Mutating a minibinder against a CoA-binding domain protein

The target is a CoA-binding domain-containing protein from Sphaerotilus hippei.

Target sequence: MPRTVAVVGLSDRASRPSHRVATYLREAGWTVVPVHPLLQTWEGLPCWPDLDQVPVPIDVVDVFRRTEDVLPVARAAVRIGARCLWQQQGVVNTEADRLARAAGLLSVMDRCLLVDHARRLA

Starting binder: NHERYRSKYERADALFDELFNFAERLAKNRNPDTRRRFERYAEDFMERFEEILEEDDDDDDEDYDDEDYFFEAMQAMRFDYYLFRNR

Folding the sequences together gives this model.
Amino acid sequence: MPRTVAVVGLSDRASRPSHRVATYLREAGWTVVPVHPLLQTWEGLPCWPDLDQVPVPIDVVDVFRRTEDVLPVARAAVRIGARCLWQQQGVVNTEADRLARAAGLLSVMDRCLLVDHARRLA
Amino acid sequence: NHERYRSKYERADALFDELFNFAERLAKNRNPDTRRRFERYAEDFMERFEEILEEDDDDDDEDYDDEDYFFEAMQAMRFDYYLFRNR
């Protein structure tokens, strides 16, 4: 059963972690929804400028943004009814974490979704 | 033929590609020394990366943000480091 992840700050360059994680998840059967203010497409998928414009339900909001930019993303994740806010490695915004948990979302900081997903399958 | 100039950001992008290619080669040829080899490479990568972004560039290109580039570099190093943690 596919899971749906919005990858916020998803790069169009294959050498970037956001691209590598999104590619892994897509190959693992996840529905990947690219979110970036300046990209039109990502690997043939439509790319949305922000979470509010995403036209499908989102299970996980996976964040590749600088810590100071995370809080608006967390607010949007709550607004759209996401189930989880995932702050990637090096992304630690404790205010965003508290906001997400207070709204009932699962909330993770400073972890890589690819790594944790691969470990659960092993 | 107009390839004689590369911005500091294009050169920084090339370092990301070098890191990626190096990490892929290490992943394909893992051995007990893989983590140490990556750590040595990562130190060199960051030194070269910082030197590029610290250059005085008269380019008024507002499309690039040095802080975003530094963030991506730190994240890329941590990502590949974690991939090699399990030896």

All structures here are computer models, and every effect on binding is predicted from them rather than measured.

The first step is F71Q+D80W. The binder's Phe71 rests against the target's Phe64, Arg65, Arg66 and Val91, while Asp80 forms a salt bridge with target Arg20. The variant is predicted to bind worse, so the starting design remains the current lead. No reliable complex emerges, but losing either a hydrophobic contact or a charge pair could be responsible.

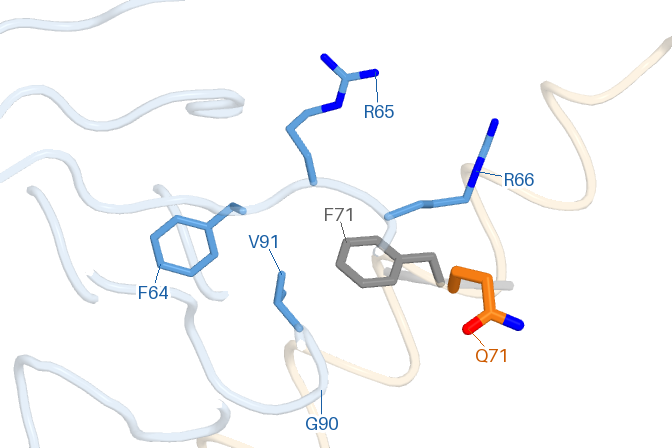
F71Q overlaid on the earlier pose near Phe64, Arg66 and Val91, with the old side chain gray, the new one orange and target residues blue. In every panel, a dashed line is a polar contact in that particular model; the text goes by what most predictions agree on, which may be fewer bonds.

Next comes E72Q+F79Y. Glu72 pairs with the target's Arg16, and Phe79 lies on a patch of target residues: Pro17, Arg20, Val21, Cys112 and Leu114. This design comes out behind in the prediction, with its placement uncertain. Glutamine gives up a charge, and tyrosine brings a hydroxyl to a mostly nonpolar surface; either might hurt.

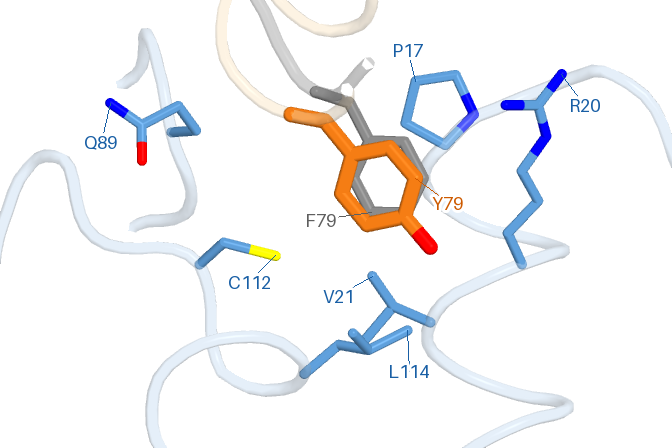
F79Y beside target Pro17, Arg20, Val21, Cys112 and Leu114.

D63E+Y82D changes a loop residue with no lasting target contact and a third-helix tyrosine that leans on the target's Gln89. The result is a better predicted binder and becomes the current lead. Asp82 hydrogen-bonds to Gln89, while the binder's Arg78 gains contact with Gln89 and a hydrogen bond to the backbone of target Asp110. The small polar side chain at 82 seems the likelier cause, though neither mutation is tested alone.

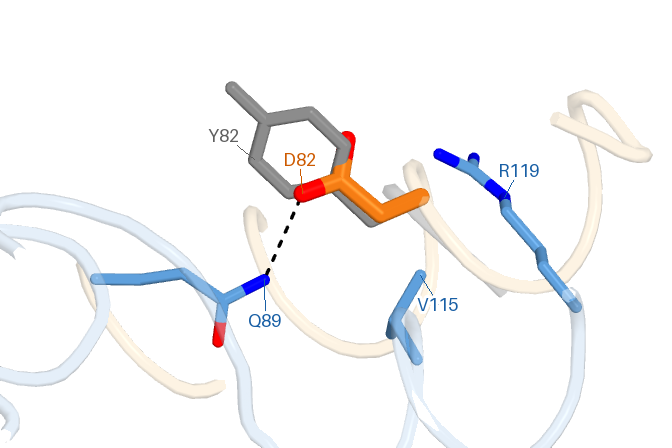
Y82D with target Gln89, Val115 and Arg119.

D68H+D82R replaces Asp68, which pairs with the target's Arg66, and Asp82, the new partner of target Gln89. Predicted binding is much weaker, and the model finds no convincing arrangement. Removing two acids while adding a positive charge probably suits this arginine-rich surface poorly.

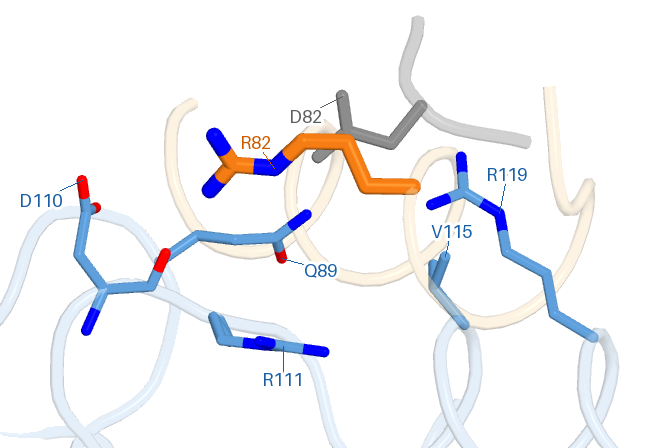
D82R overlaid on the earlier pose, near target Gln89, Arg111 and Arg119.

Y69D+F71D swaps two aromatic rings for acids. Tyr69 only grazes the target's Arg16, whereas Phe71 sits against the surface around target Arg66 and Val91. The pair falls far behind in the prediction and yields no dependable structure. Negative charge, it seems, cannot stand in for nonpolar packing, although the two mutations cannot be separated.

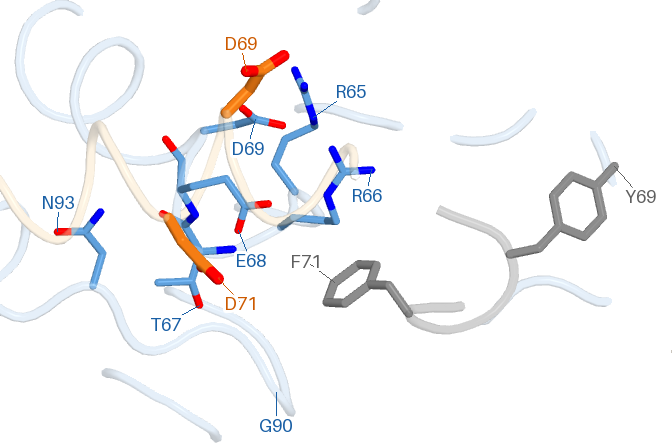
Y69D+F71D overlaid on the earlier pose, near target Arg65, Arg66, Glu68 and Asp69.

R78A trims an arginine that touches the target's Gln89 and holds target Asp110 through a salt bridge and a hydrogen bond to its backbone. It is predicted to bind more weakly. Ala78 makes a backbone hydrogen bond to Gln89, but the links to Asp110 are gone, which likely explains the drop. The binder's Glu67 also stops packing against target Arg66.

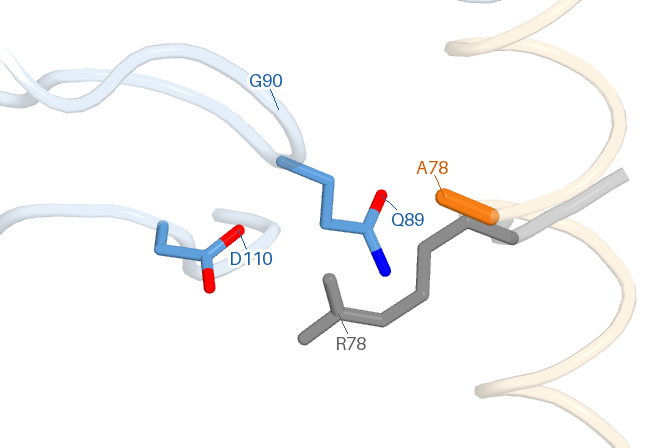
R78A with target Gln89, Gly90 and Asp110.

F79I replaces the ring lying between the target's Pro17 and Leu114 with another hydrophobic group. This is a much poorer predicted binder, with no trustworthy placement. Hydrophobicity alone is apparently not enough: isoleucine branches next to the backbone, which may fit the patch or the binder's helix badly.

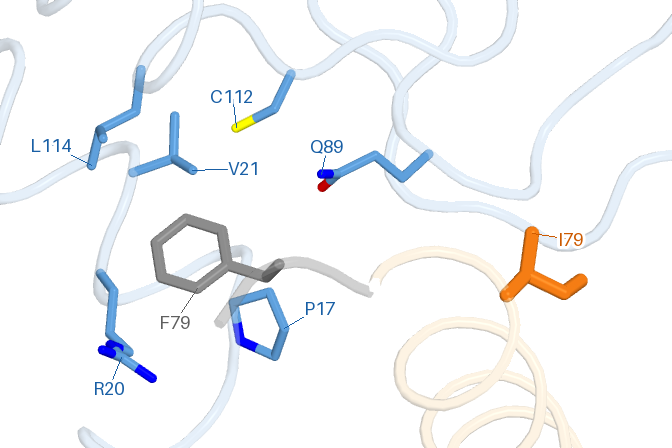
F79I overlaid on the earlier pose, among target Pro17, Arg20, Cys112 and Leu114.

F16Y+F79W enlarges both Phe16, which lies against the target's Arg16, and Phe79 on its nonpolar patch. The design is predicted to bind far worse, and its contacts cannot be read reliably. Tryptophan may be too bulky here, though the new hydroxyl at 16 could contribute.

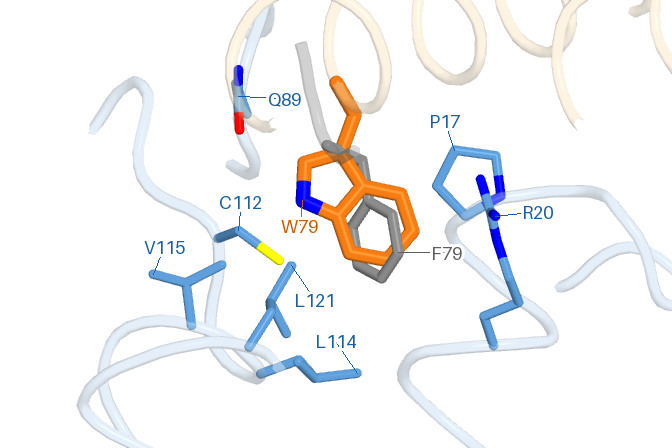
F79W with target Pro17, Arg20, Leu114 and Val115.

D82W puts a large ring in place of the aspartate that hydrogen-bonds to the target's Gln89. It comes out far behind in the prediction, without a well-defined complex. Taken with tyrosine and arginine at this position, that suggests a preference for something small and acidic near target Gln89 and Arg119.

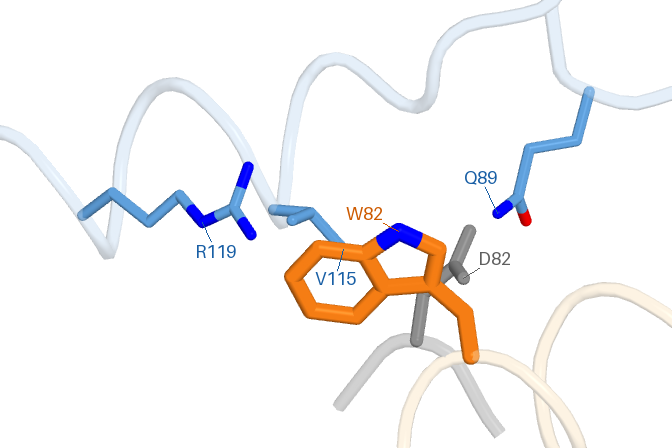
D82W beside target Gln89, Val115 and Arg119.

Q75Y alters a glutamine that nestles against the target's Pro17, Phe64 and Gln89 and hydrogen-bonds to the Gln89 backbone. Predicted binding is much worse, and the binder's position is unresolved. A rigid ring probably cannot reproduce the amide's hydrogen bond in the same space.

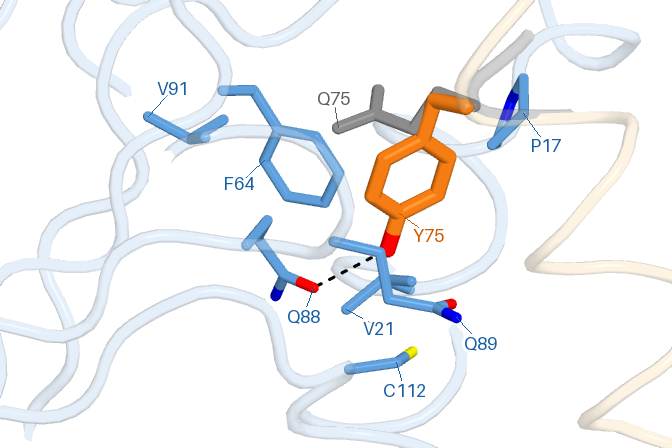
Q75Y among target Pro17, Phe64 and Gln89.

F79M changes the phenylalanine that covers the target's Pro17, Arg20, Val21, Cys112 and Leu114. It is predicted to bind much more tightly and joins D63E+Y82D in the current lead. Met79 still touches Pro17, Arg20 and Cys112, and adds a backbone hydrogen bond to target Gln89. The binder's Leu83 now reaches Leu114, and its Phe71 reaches target Gly90, although some packing against target Phe64 and Arg66 is lost. A flexible, unbranched side chain plausibly lets the helix settle in a way that the rings and isoleucine do not.

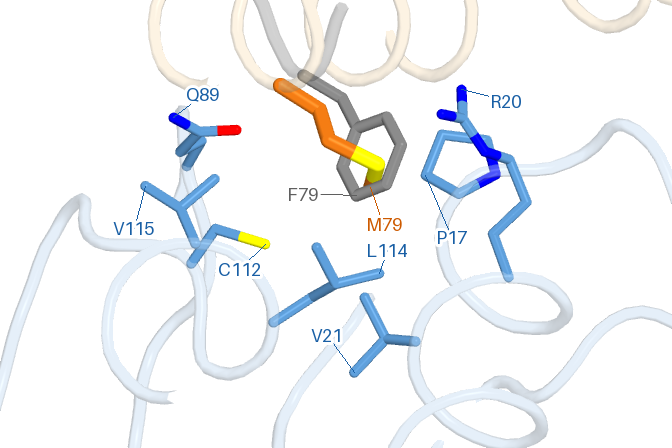
F79M with target Pro17, Arg20, Gln89, Cys112 and Leu114.

D13E lengthens a first-helix acid that rests on the target's Arg13 and forms salt bridges with both Arg13 and Arg16. The variant is a far poorer predicted binder. Glu13 keeps those interactions; elsewhere, binder Phe71 loses target Arg65, and binder Arg78 picks up a hydrogen bond to the target's Asp110 backbone. These shifts do not explain so large a drop.

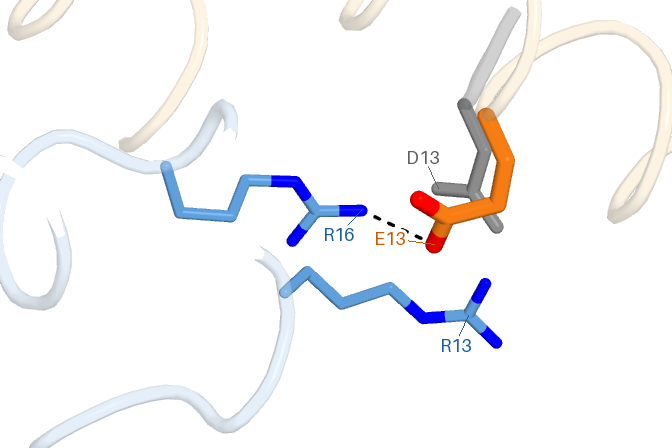
D13E with target Arg13 and Arg16.

D13Q+E67K removes the charge that Asp13 offers those two arginines and reverses that of Glu67, which pairs with target Arg66 but lies near target Glu68. The design is predicted to bind worse. Gln13 still touches the target's Arg13 and hydrogen-bonds to its Ser15 and Arg16, while Lys67 hardly reaches Arg66. Lost salt bridges at either site are a plausible cause.

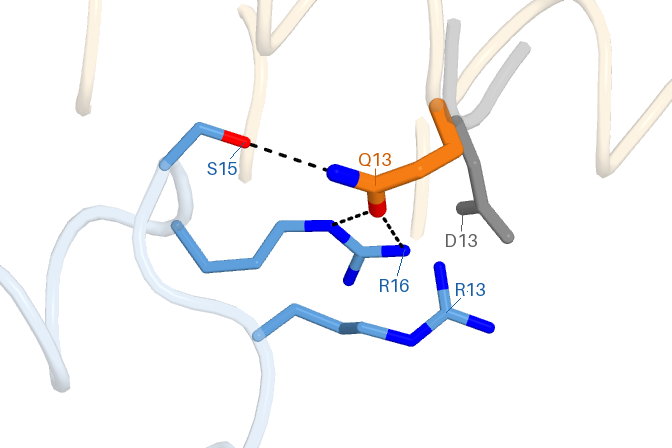
D13Q with target Arg13, Ser15 and Arg16.

Y69M+R85E changes Tyr69, in glancing contact with the target's Arg16, and Arg85, a loop residue close to the like charge of target Arg119. It comes out behind in the prediction. Glu85 does form a salt bridge with Arg119, and Met69 still brushes Arg16, but binder Phe71 and Glu72 lose their packing against target Arg65 and Arg16, respectively. Those losses may outweigh a new charge pair at the edge of the interface.

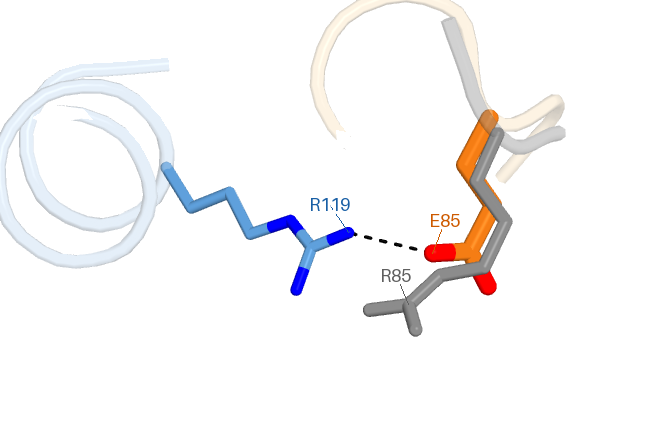
R85E beside target Arg119.

E62P+F71L combines a change at a loop residue that has no stable target contact with one at Phe71, now against the target's Arg65, Arg66, Gly90 and Val91. The pair is predicted to bind better and becomes the current lead. Leu71 touches just Arg66 and Gly90. Binder Asp68 gains packing against Arg66, and binder Gln75 against target Phe64 and Gln89, while the binder's Glu72 and Met79 give up some contacts. A smaller hydrophobic group may let its neighbors approach, or proline may stiffen the loop; this step cannot tell which matters.

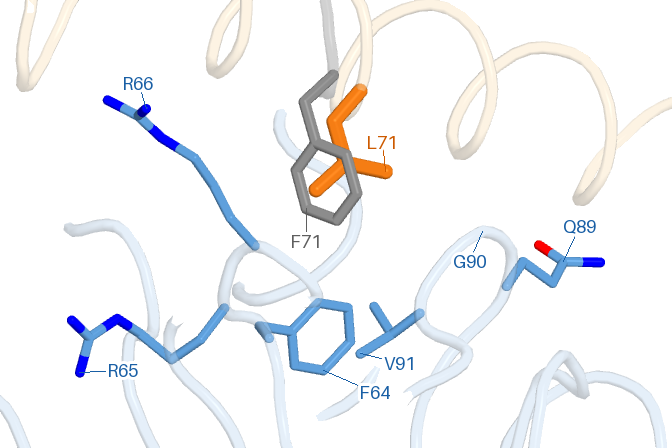
F71L with target Phe64, Arg66, Gly90 and Val91.

D13E is then tried in this new background, where Asp13 still bridges the target's Arg13 and Arg16. It is again predicted to bind far worse, this time with no reliable complex. The repeat suggests that side-chain length matters here, since the charge is unchanged.

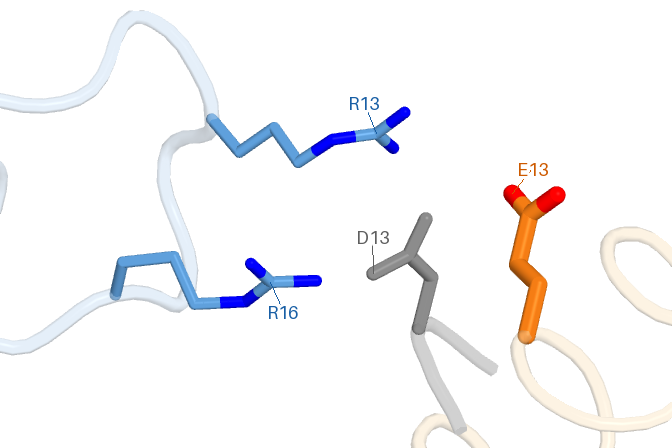
D13E overlaid on the earlier pose, beside target Arg13 and Arg16.

The best design overall carries E62P+D63E+F71L+F79M+Y82D. It is predicted to bind far better than the starting binder, and its interface is modelled with confidence.

Final binder: NHERYRSKYERADALFDELFNFAERLAKNRNPDTRRRFERYAEDFMERFEEILEEDDDDDDPEYDDEDYFLEAMQAMRMDYDLFRNR

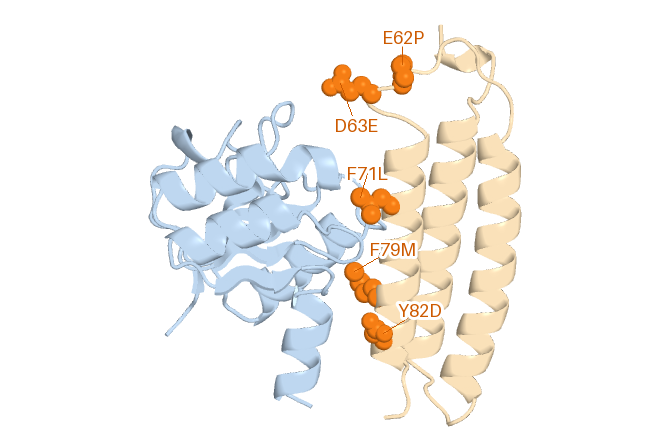
The final complex, with the target pale blue, the binder pale orange and the side chains that differ from the start as orange spheres.

The predictions favor a binder that meets this target's arginines with well-placed acids. Position 13 does best as aspartate, facing target Arg13 and Arg16. The binder's Glu67 and Asp68 pair with target Arg66, Glu72 with target Arg16, and Asp80 with target Arg20, though each of these was changed only alongside another mutation. A useful positive charge is the binder's Arg78, which holds target Asp110.

Along the binder's third helix, the predictions favor a hydrophobic residue such as leucine at 71, glutamine at 75 for the target's Gln89 backbone, flexible methionine at 79 against target Pro17 and Arg20, and a small acid at 82. They argue against polar residues at 71, tyrosine at 75, rings or isoleucine at 79, bulky or positive residues at 82, and even the seemingly mild change to glutamate at 13.